Biochemist: A protein surface that mixes charged and greasy groups poses a chemical problem: a binder has to cover the greasy parts without stranding charges away from water. Here that surface belongs to stage V sporulation protein S from Deinococcus.

The target sequence is: MQLKVASHSAPKALAGAVSGLLRETPQVELQAVGPQAVNQAVKALAIARGYLEGDGIDLIVQPAFAPAQQGGVQMLLLVTAIRRL

The starting design, a 93-residue minibinder, is: DLGRVKPDDAFVFARAKIDGREVKAVAYVEKGTRISDAAALVRVDGELEAYTLEELARQGFFIYLVSGSPSDSPEERARKRARGRRLFREAVQ

Backbone model:
């Protein structure tokens, strides 16, 4: 499951999307090109932890570099749902 | 202002136009949150992207809201939520 992050993405909206996906799938990969998109993605992940708390779900993030479609590199953030009990 | 989702979480299914193409959007709206702020997931050119319903409205779209009714029994609400969750899962696959 892959989700593209735009540099102008609102962190709260992105957090809602990440939370919704993590309730249905064990992992979501965020694709971020450039420093602003990475910043929005990380902020969204922090917010998503709050949205998921009531579901007994936390998350971990594994960052990696990958080639971007337009050239250069992008940041991949592999987000894994951690279910309590 | 479209208000807030009550009494339960809701699923919104919408059709929008992005770059002259009609796309389907699906949103999971958390209980007590503003519908206009809800995150809608849209598949654009094979990639899943998140928009707010407000952003999609600016692109030009027609909202088709699928939600429970206040008059629904608890059992009816549970069935509608299960269906909405299944449809949401299918839409993001």
């Amino acid at each position: 499951m892959q989700l593209k992050v735009a540099s102008h993405s609102a962190p709260k909206a992105l957090a809602g999307a990440v939370s919704g996906l993590l309730r249905e799938t064990p992992q979501v990969e965020l694709q971020a090109v450039g420093p602003q998109a990475v910043n929005q993605a990380v902020k969204a992940l922090a917010i998503a932890r709050g949205y998921l708390e009531g579901d007994g779900i936390d998350l971990i993030v594994q960052p990696a570099f990958a080639p971007a479609q337009q050239g250069g590199v992008q940041m991949l953030l592999l987000v894994t749902a951690i279910r309590r009990l | 202002d479209l208000g807030r989702v009550k009494p339960d979480d809701a699923f919104v299914f919408a059709r929008a136009k992005i770059d002259g193409r009609e796309v389907k959007a699906v949103a999971y709206v958390e209980k007590g949150t503003r519908i206009s702020d809800a995150a809608a997931l849209v598949r654009v050119d094979g990639e899943l992207e998140a928009y707010t319903l407000e952003e999609l409205a600016r692109q030009g779209f027609f909202i088709y809201l699928v939600s429970g009714s206040p008059s629904d029994s608890p059992e009816e609400r549970a069935r509608k939520r299960a269906r909405g969750r299944r449809l949401f899962r299918e839409a993001v696959q």

Structural biologist: Every structure and every effect on binding here comes from computation, not experiment. The starting design has no reliably modelled position on the target. It serves as the baseline until a step improves on it, and all swaps are in the binder.

Biochemist: What does glutamate in place of Leu48, on strand 4, do?

Structural biologist: It is predicted to be damaging, so the baseline stays. A nonpolar side chain becomes charged, but neither version docks convincingly, so contacts can't explain the result.

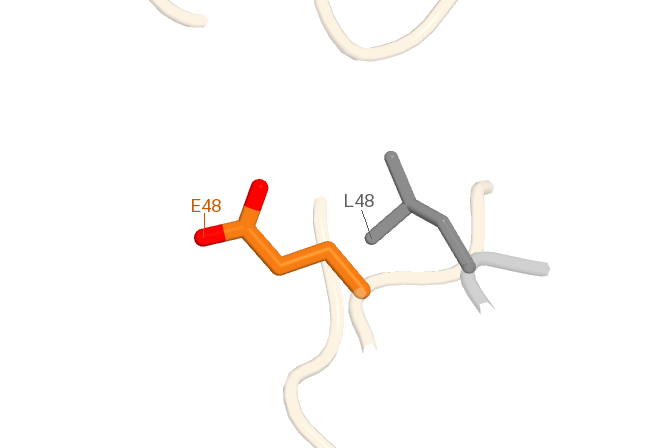
Glutamate (orange) in place of Leu48 (gray), with the old binder laid onto the new pose and no target residue, otherwise blue, near enough to draw. Each close-up shows one of several predicted models, with close polar atoms joined by dashes; the discussion ignores those that don't recur across predictions.

Biochemist: And serine in place of Ala39, glycine in place of Ala50 and leucine in place of Arg85?

Structural biologist: Predicted binding is weaker. These sit on strand 3, strand 4 and helix 2, respectively, and the binder's placement remains uncertain. Glycine may loosen a strand, but no swap is isolated.

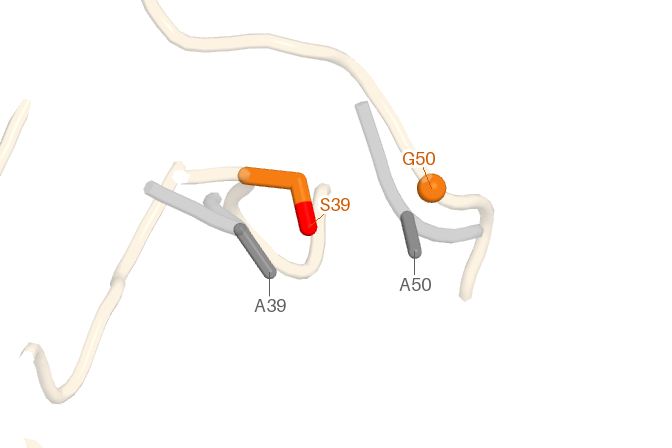
Serine in place of Ala39 and glycine in place of Ala50, with the old binder laid onto the new pose.

Biochemist: What about asparagine in place of Leu48?

Structural biologist: That is predicted to be tolerated, with no real change. Asn48 is modelled against target Met1, with a hydrogen bond to the backbone of target Gln2 and a backbone-to-backbone bond with target Lys4. These contacts bring no gain, so leucine stays.

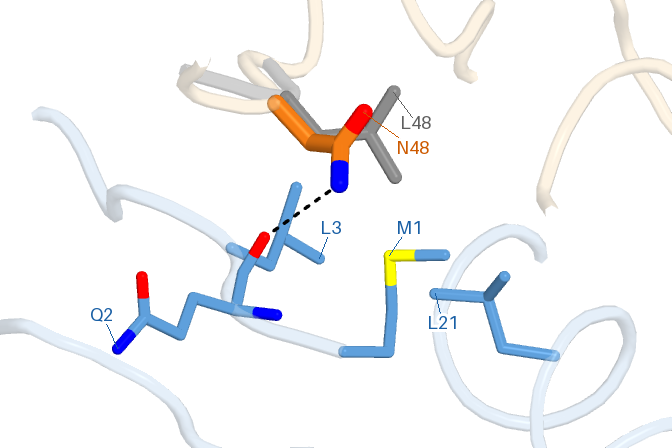
Asparagine in place of Leu48, with target Met1, Gln2, Leu3 and Leu21.

Biochemist: Tyrosine in place of Arg85?

Structural biologist: The swap is computed to be unfavorable. Helix 2 trades a positive charge for an aromatic ring, with no trustworthy complex to show why that hurts.

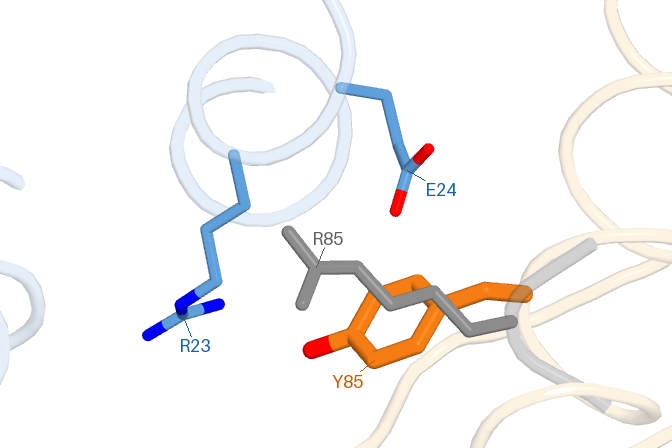
Tyrosine in place of Arg85, with target Arg23 and Glu24.

Biochemist: How does arginine in place of Tyr28, on strand 2, fare?

Structural biologist: Predicted binding is stronger, and this becomes the baseline. The previously unplaced binder now has a defined position, with Arg28 forming a salt bridge to target Glu24 and lying against target Arg23. Attraction to the glutamate presumably outweighs repulsion between the arginines.

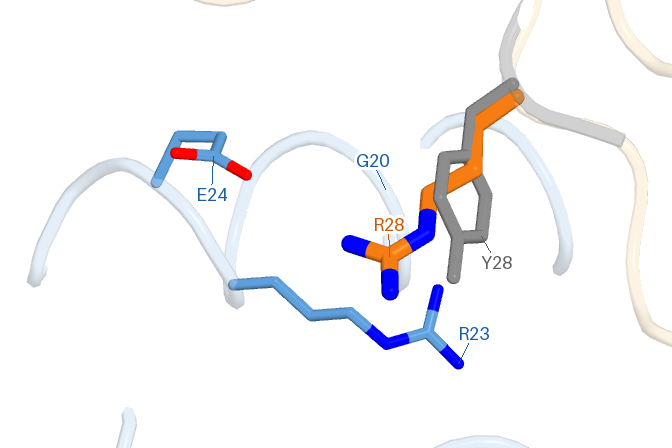
Arginine in place of Tyr28, with target Gly20, Arg23 and Glu24.

Biochemist: Then isoleucine in place of Arg28, with leucine in place of Glu49 on strand 4?

Structural biologist: The pair is predicted to be very damaging. The baseline has Arg28 paired with target Glu24 and Glu49 resting on target Lys4, whereas the variant can't be placed reliably. Losing either complementary charge could be responsible.

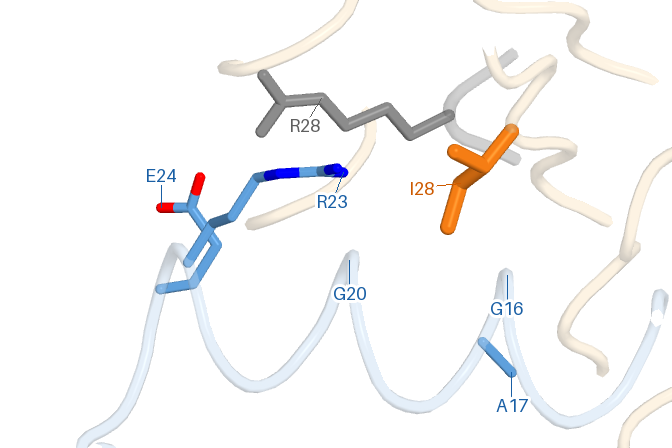
Isoleucine in place of Arg28, with target Gly20, Arg23 and Glu24.

Biochemist: What about glutamate in place of Asp8 and valine in place of Glu47?

Structural biologist: This step is predicted to be advantageous, and both swaps carry forward. Loop position 8 makes no lasting target contact either way. On strand 4, Glu47 only grazes target Lys4, Gln31 and Gln69, while Val47 sits against target Gln2 and Lys4. Valine suits strands and seems the likelier contributor, though it isn't tested alone.

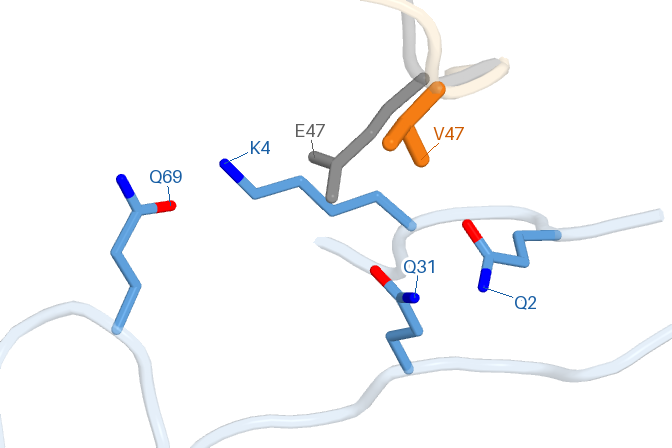
Valine in place of Glu47, with target Gln2, Lys4, Gln31 and Gln69.

Biochemist: Lysine in place of Arg28, plus tyrosine in place of Gln93?

Structural biologist: Predicted binding is much weaker, and the docking becomes uncertain. In this baseline Arg28 lies along target Arg23, and the terminal Gln93 just brushes target Met1. Positive charge alone may not suffice at position 28, but the tyrosine could also be at fault.

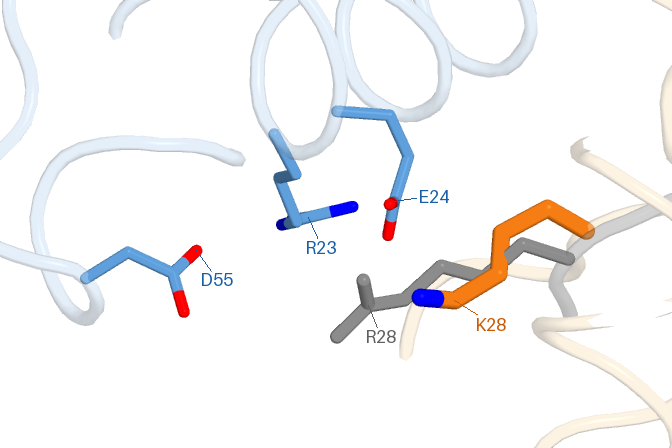
Lysine in place of Arg28, with target Arg23, Glu24 and Asp55.

Biochemist: And glutamate in place of Thr33, with leucine in place of Val47?

Structural biologist: Together they are computed to be unfavorable. Neither residue at loop position 33 holds a target contact. Leu47 still meets target Gln2 but exchanges target Lys4 for Gln31, which suggests that the compact valine fits better.

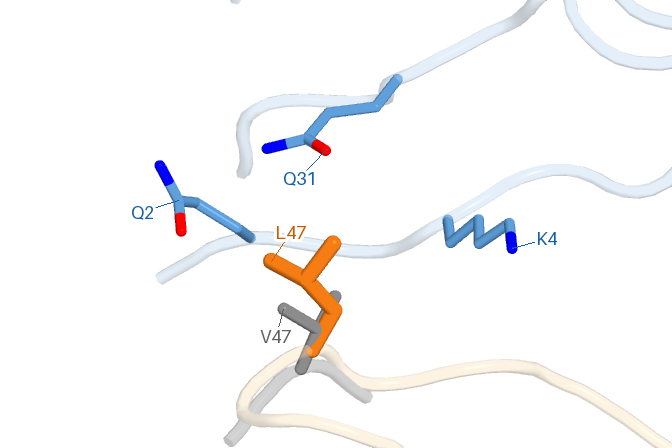
Leucine in place of Val47, with target Gln2, Lys4 and Gln31.

Biochemist: What happens with tyrosine in place of Val92, on helix 2?

Structural biologist: It is predicted to be severely damaging. Val92 nestles against target Met1 and Leu21, and with tyrosine no dependable binding mode remains. The ring is probably too large for that spot.

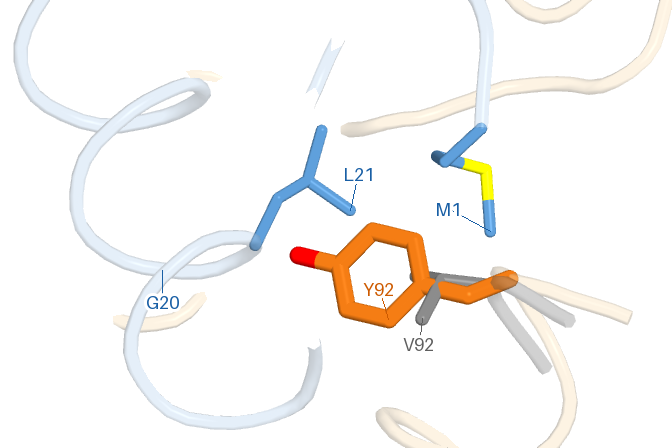
Tyrosine in place of Val92, with target Met1, Gly20 and Leu21.

Biochemist: Tyrosine in place of Glu30, methionine in place of Leu41 and phenylalanine in place of Leu48?

Structural biologist: Predicted binding is far weaker, with no settled complex. In the baseline, loop residue Glu30 forms a salt bridge with target Arg23 and touches target Tyr51. Leu41, on strand 3, covers target Ala17 and Leu21. Leu48 contacts target Met1, Leu3 and Leu21, while its backbone hydrogen-bonds to those of target Gln2 and Lys4, as in a shared sheet. Lost charge or crowding could explain the drop.

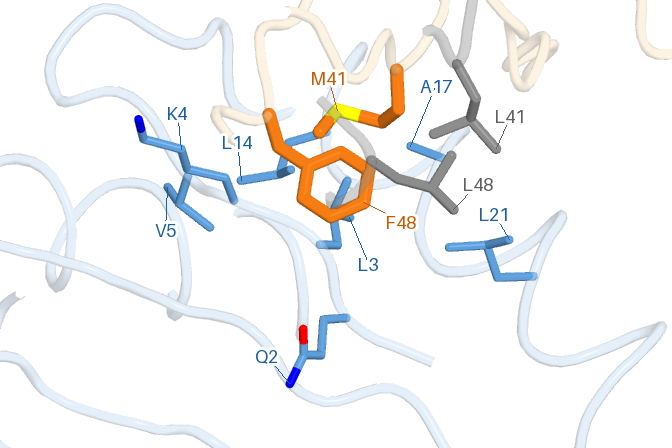
Phenylalanine in place of Leu48 and methionine in place of Leu41, laid onto the earlier pose, with target Leu3, Ala17 and Leu21.

Biochemist: Leucine in place of Ala39, isoleucine in place of the binder's Tyr51 and threonine in place of Val92?

Structural biologist: This step is computed to be highly favorable, and all three join the baseline. Ala39 contacts target Ala13, Gly16 and Ala17, whereas Leu39 keeps Ala13 and reaches target Leu14, plausibly burying more nonpolar surface. Position 51, on strand 4, has no persistent target contact before or after. Thr92 retains target Leu21 but releases Met1. Elsewhere, binder Phe88 gains target Leu21, and binder Leu41 loses target Ala17. No single swap can take the credit.

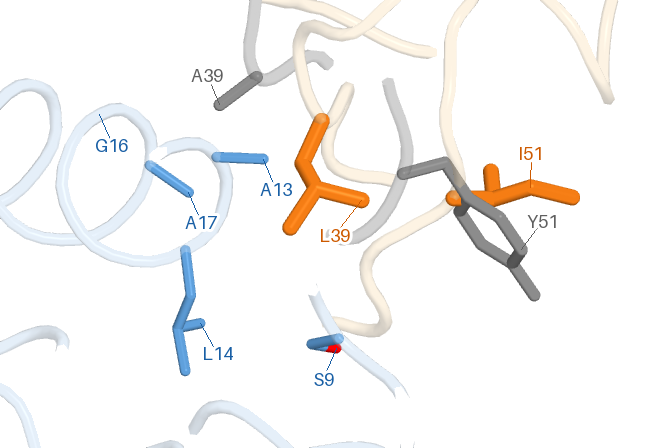
Leucine in place of Ala39 and isoleucine in place of Tyr51, with target Ala13, Leu14, Gly16 and Ala17.

Biochemist: What about leucine in place of Arg28, alanine in place of Leu41 and phenylalanine in place of Leu48?

Structural biologist: They are predicted to be very damaging, leaving the binder without a clear position. Baseline Arg28 lies against target Gly20 and Arg23 and pairs with Glu24. Both original leucines meet target Leu21, and Leu48 also meets target Leu3. Removing the charge, reshaping that hydrophobic cluster or both may be to blame.

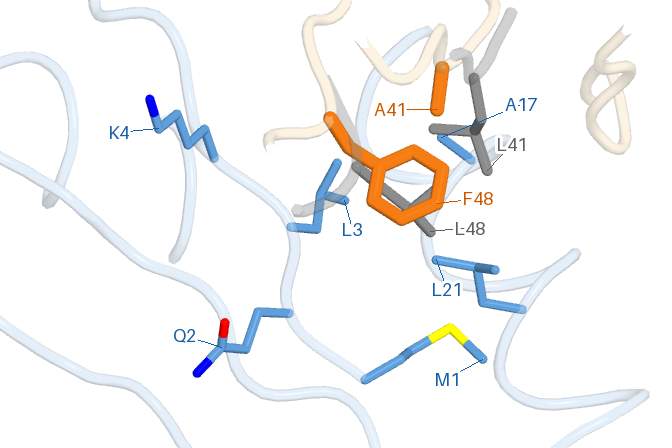
Phenylalanine in place of Leu48 and alanine in place of Leu41, laid onto the earlier pose, with target Leu3, Ala17 and Leu21.

Biochemist: Asparagine in place of Glu30, and valine in place of Arg89 on helix 2?

Structural biologist: Predicted binding is much weaker. Asn30 still touches target Tyr51, but offers target Arg23 a hydrogen bond instead of a salt bridge. Val89 merely rests against target Glu24, with which Arg89 forms an ion pair. Since both positions stay in contact, charge pairing appears to matter at one or both.

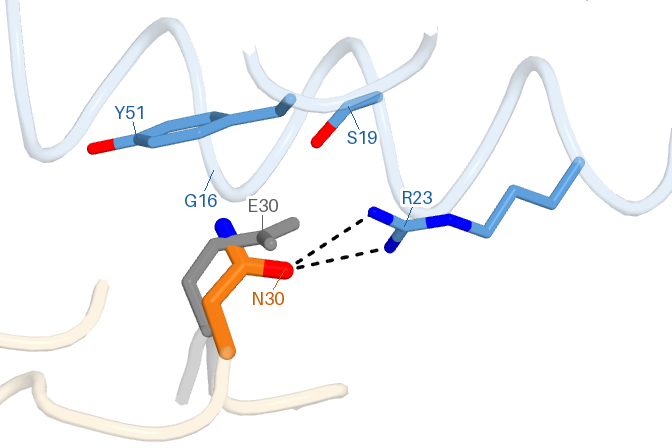
Asparagine in place of Glu30, with target Gly16, Ser19, Arg23 and Tyr51.

Biochemist: How about leucine in place of Glu30, asparagine in place of Leu41 and tyrosine in place of Leu48?

Structural biologist: The combination is computed to be strongly unfavorable, and no credible docking survives. It removes the salt bridge to target Arg23 and puts polar groups where two leucines cover target Leu21, any of which might be costly.

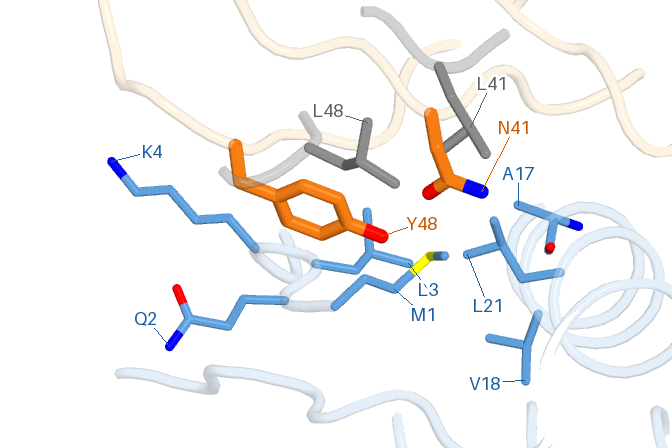
Tyrosine in place of Leu48 and asparagine in place of Leu41, laid onto the earlier pose, with target Leu3, Ala17, Val18 and Leu21.

Biochemist: And leucine in place of Glu30, valine in place of Leu41 and asparagine in place of Leu48?

Structural biologist: Predicted binding is far weaker, and the arrangement is again unresolved. The same salt bridge goes, and less hydrocarbon is available for target Leu3 and Leu21. Asn48 alone is tolerated in the starting design, but that design has no defined interface to lose, so its share here is unclear.

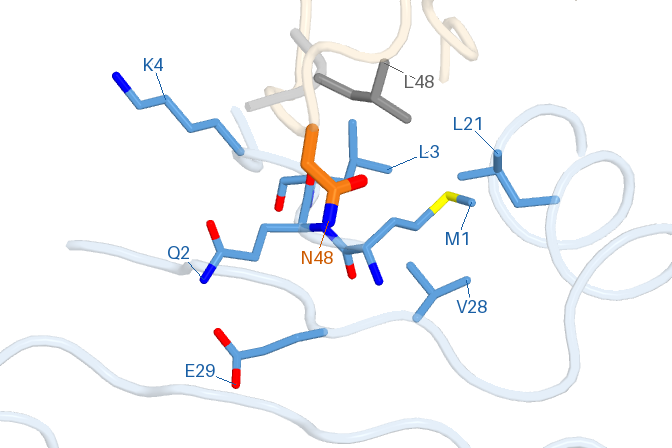
Asparagine in place of Leu48, laid onto the earlier pose, with target Gln2, Leu3, Lys4 and Leu21.

Biochemist: What does leucine in place of Phe88, on helix 2, do?

Structural biologist: On its own, it is predicted to be severely damaging. Phe88 spreads over target Gly20, Leu21 and Glu24, and with leucine the binder's placement becomes doubtful. Glycine leaves a shallow patch on a helix, which a flat ring probably covers better than a smaller, branched side chain.

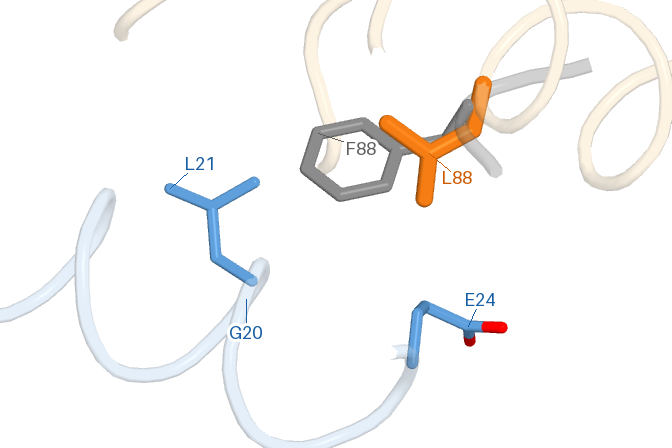
Leucine in place of Phe88, with target Gly20, Leu21 and Glu24.

Biochemist: Which design comes out best overall?

Structural biologist: The one carrying Glu8, Arg28, Leu39, Val47, Ile51 and Thr92. Its predicted binding is far stronger than the starting design's, and its interface is modelled with confidence.

Its sequence is: DLGRVKPEDAFVFARAKIDGREVKAVARVEKGTRISDALALVRVDGVLEAITLEELARQGFFIYLVSGSPSDSPEERARKRARGRRLFREATQ

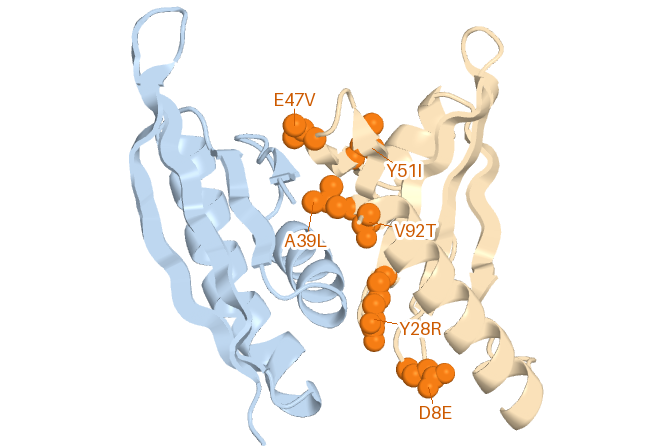
The whole final complex, with the target pale blue, the binder pale orange and side chains that differ from the start as orange spheres.

Biochemist: So what does this target want from a binder?

Structural biologist: The predictions favor a nonpolar center bordered by matched charges. Binder Leu41, Leu48, Phe88 and a small residue at 92 gather around target Leu21, while binder Leu39 reaches target Ala13 and Leu14. Strand 4 pairs with target Gln2 and Lys4 through the Leu48 backbone, flanked by a compact Val47 and by Glu49, which forms a salt bridge to that lysine. Binder Arg28, Arg85 and Arg89 pair with target Glu24, and binder Glu30 with target Arg23.

Single swaps give the clearest case for arginine at 28, for keeping the ring at 88 and for avoiding bulky tyrosine at 92. More tentatively, because those swaps come in groups, the predictions disfavor neutralizing the salt bridges or changing the size or polarity of the leucines at 41 and 48.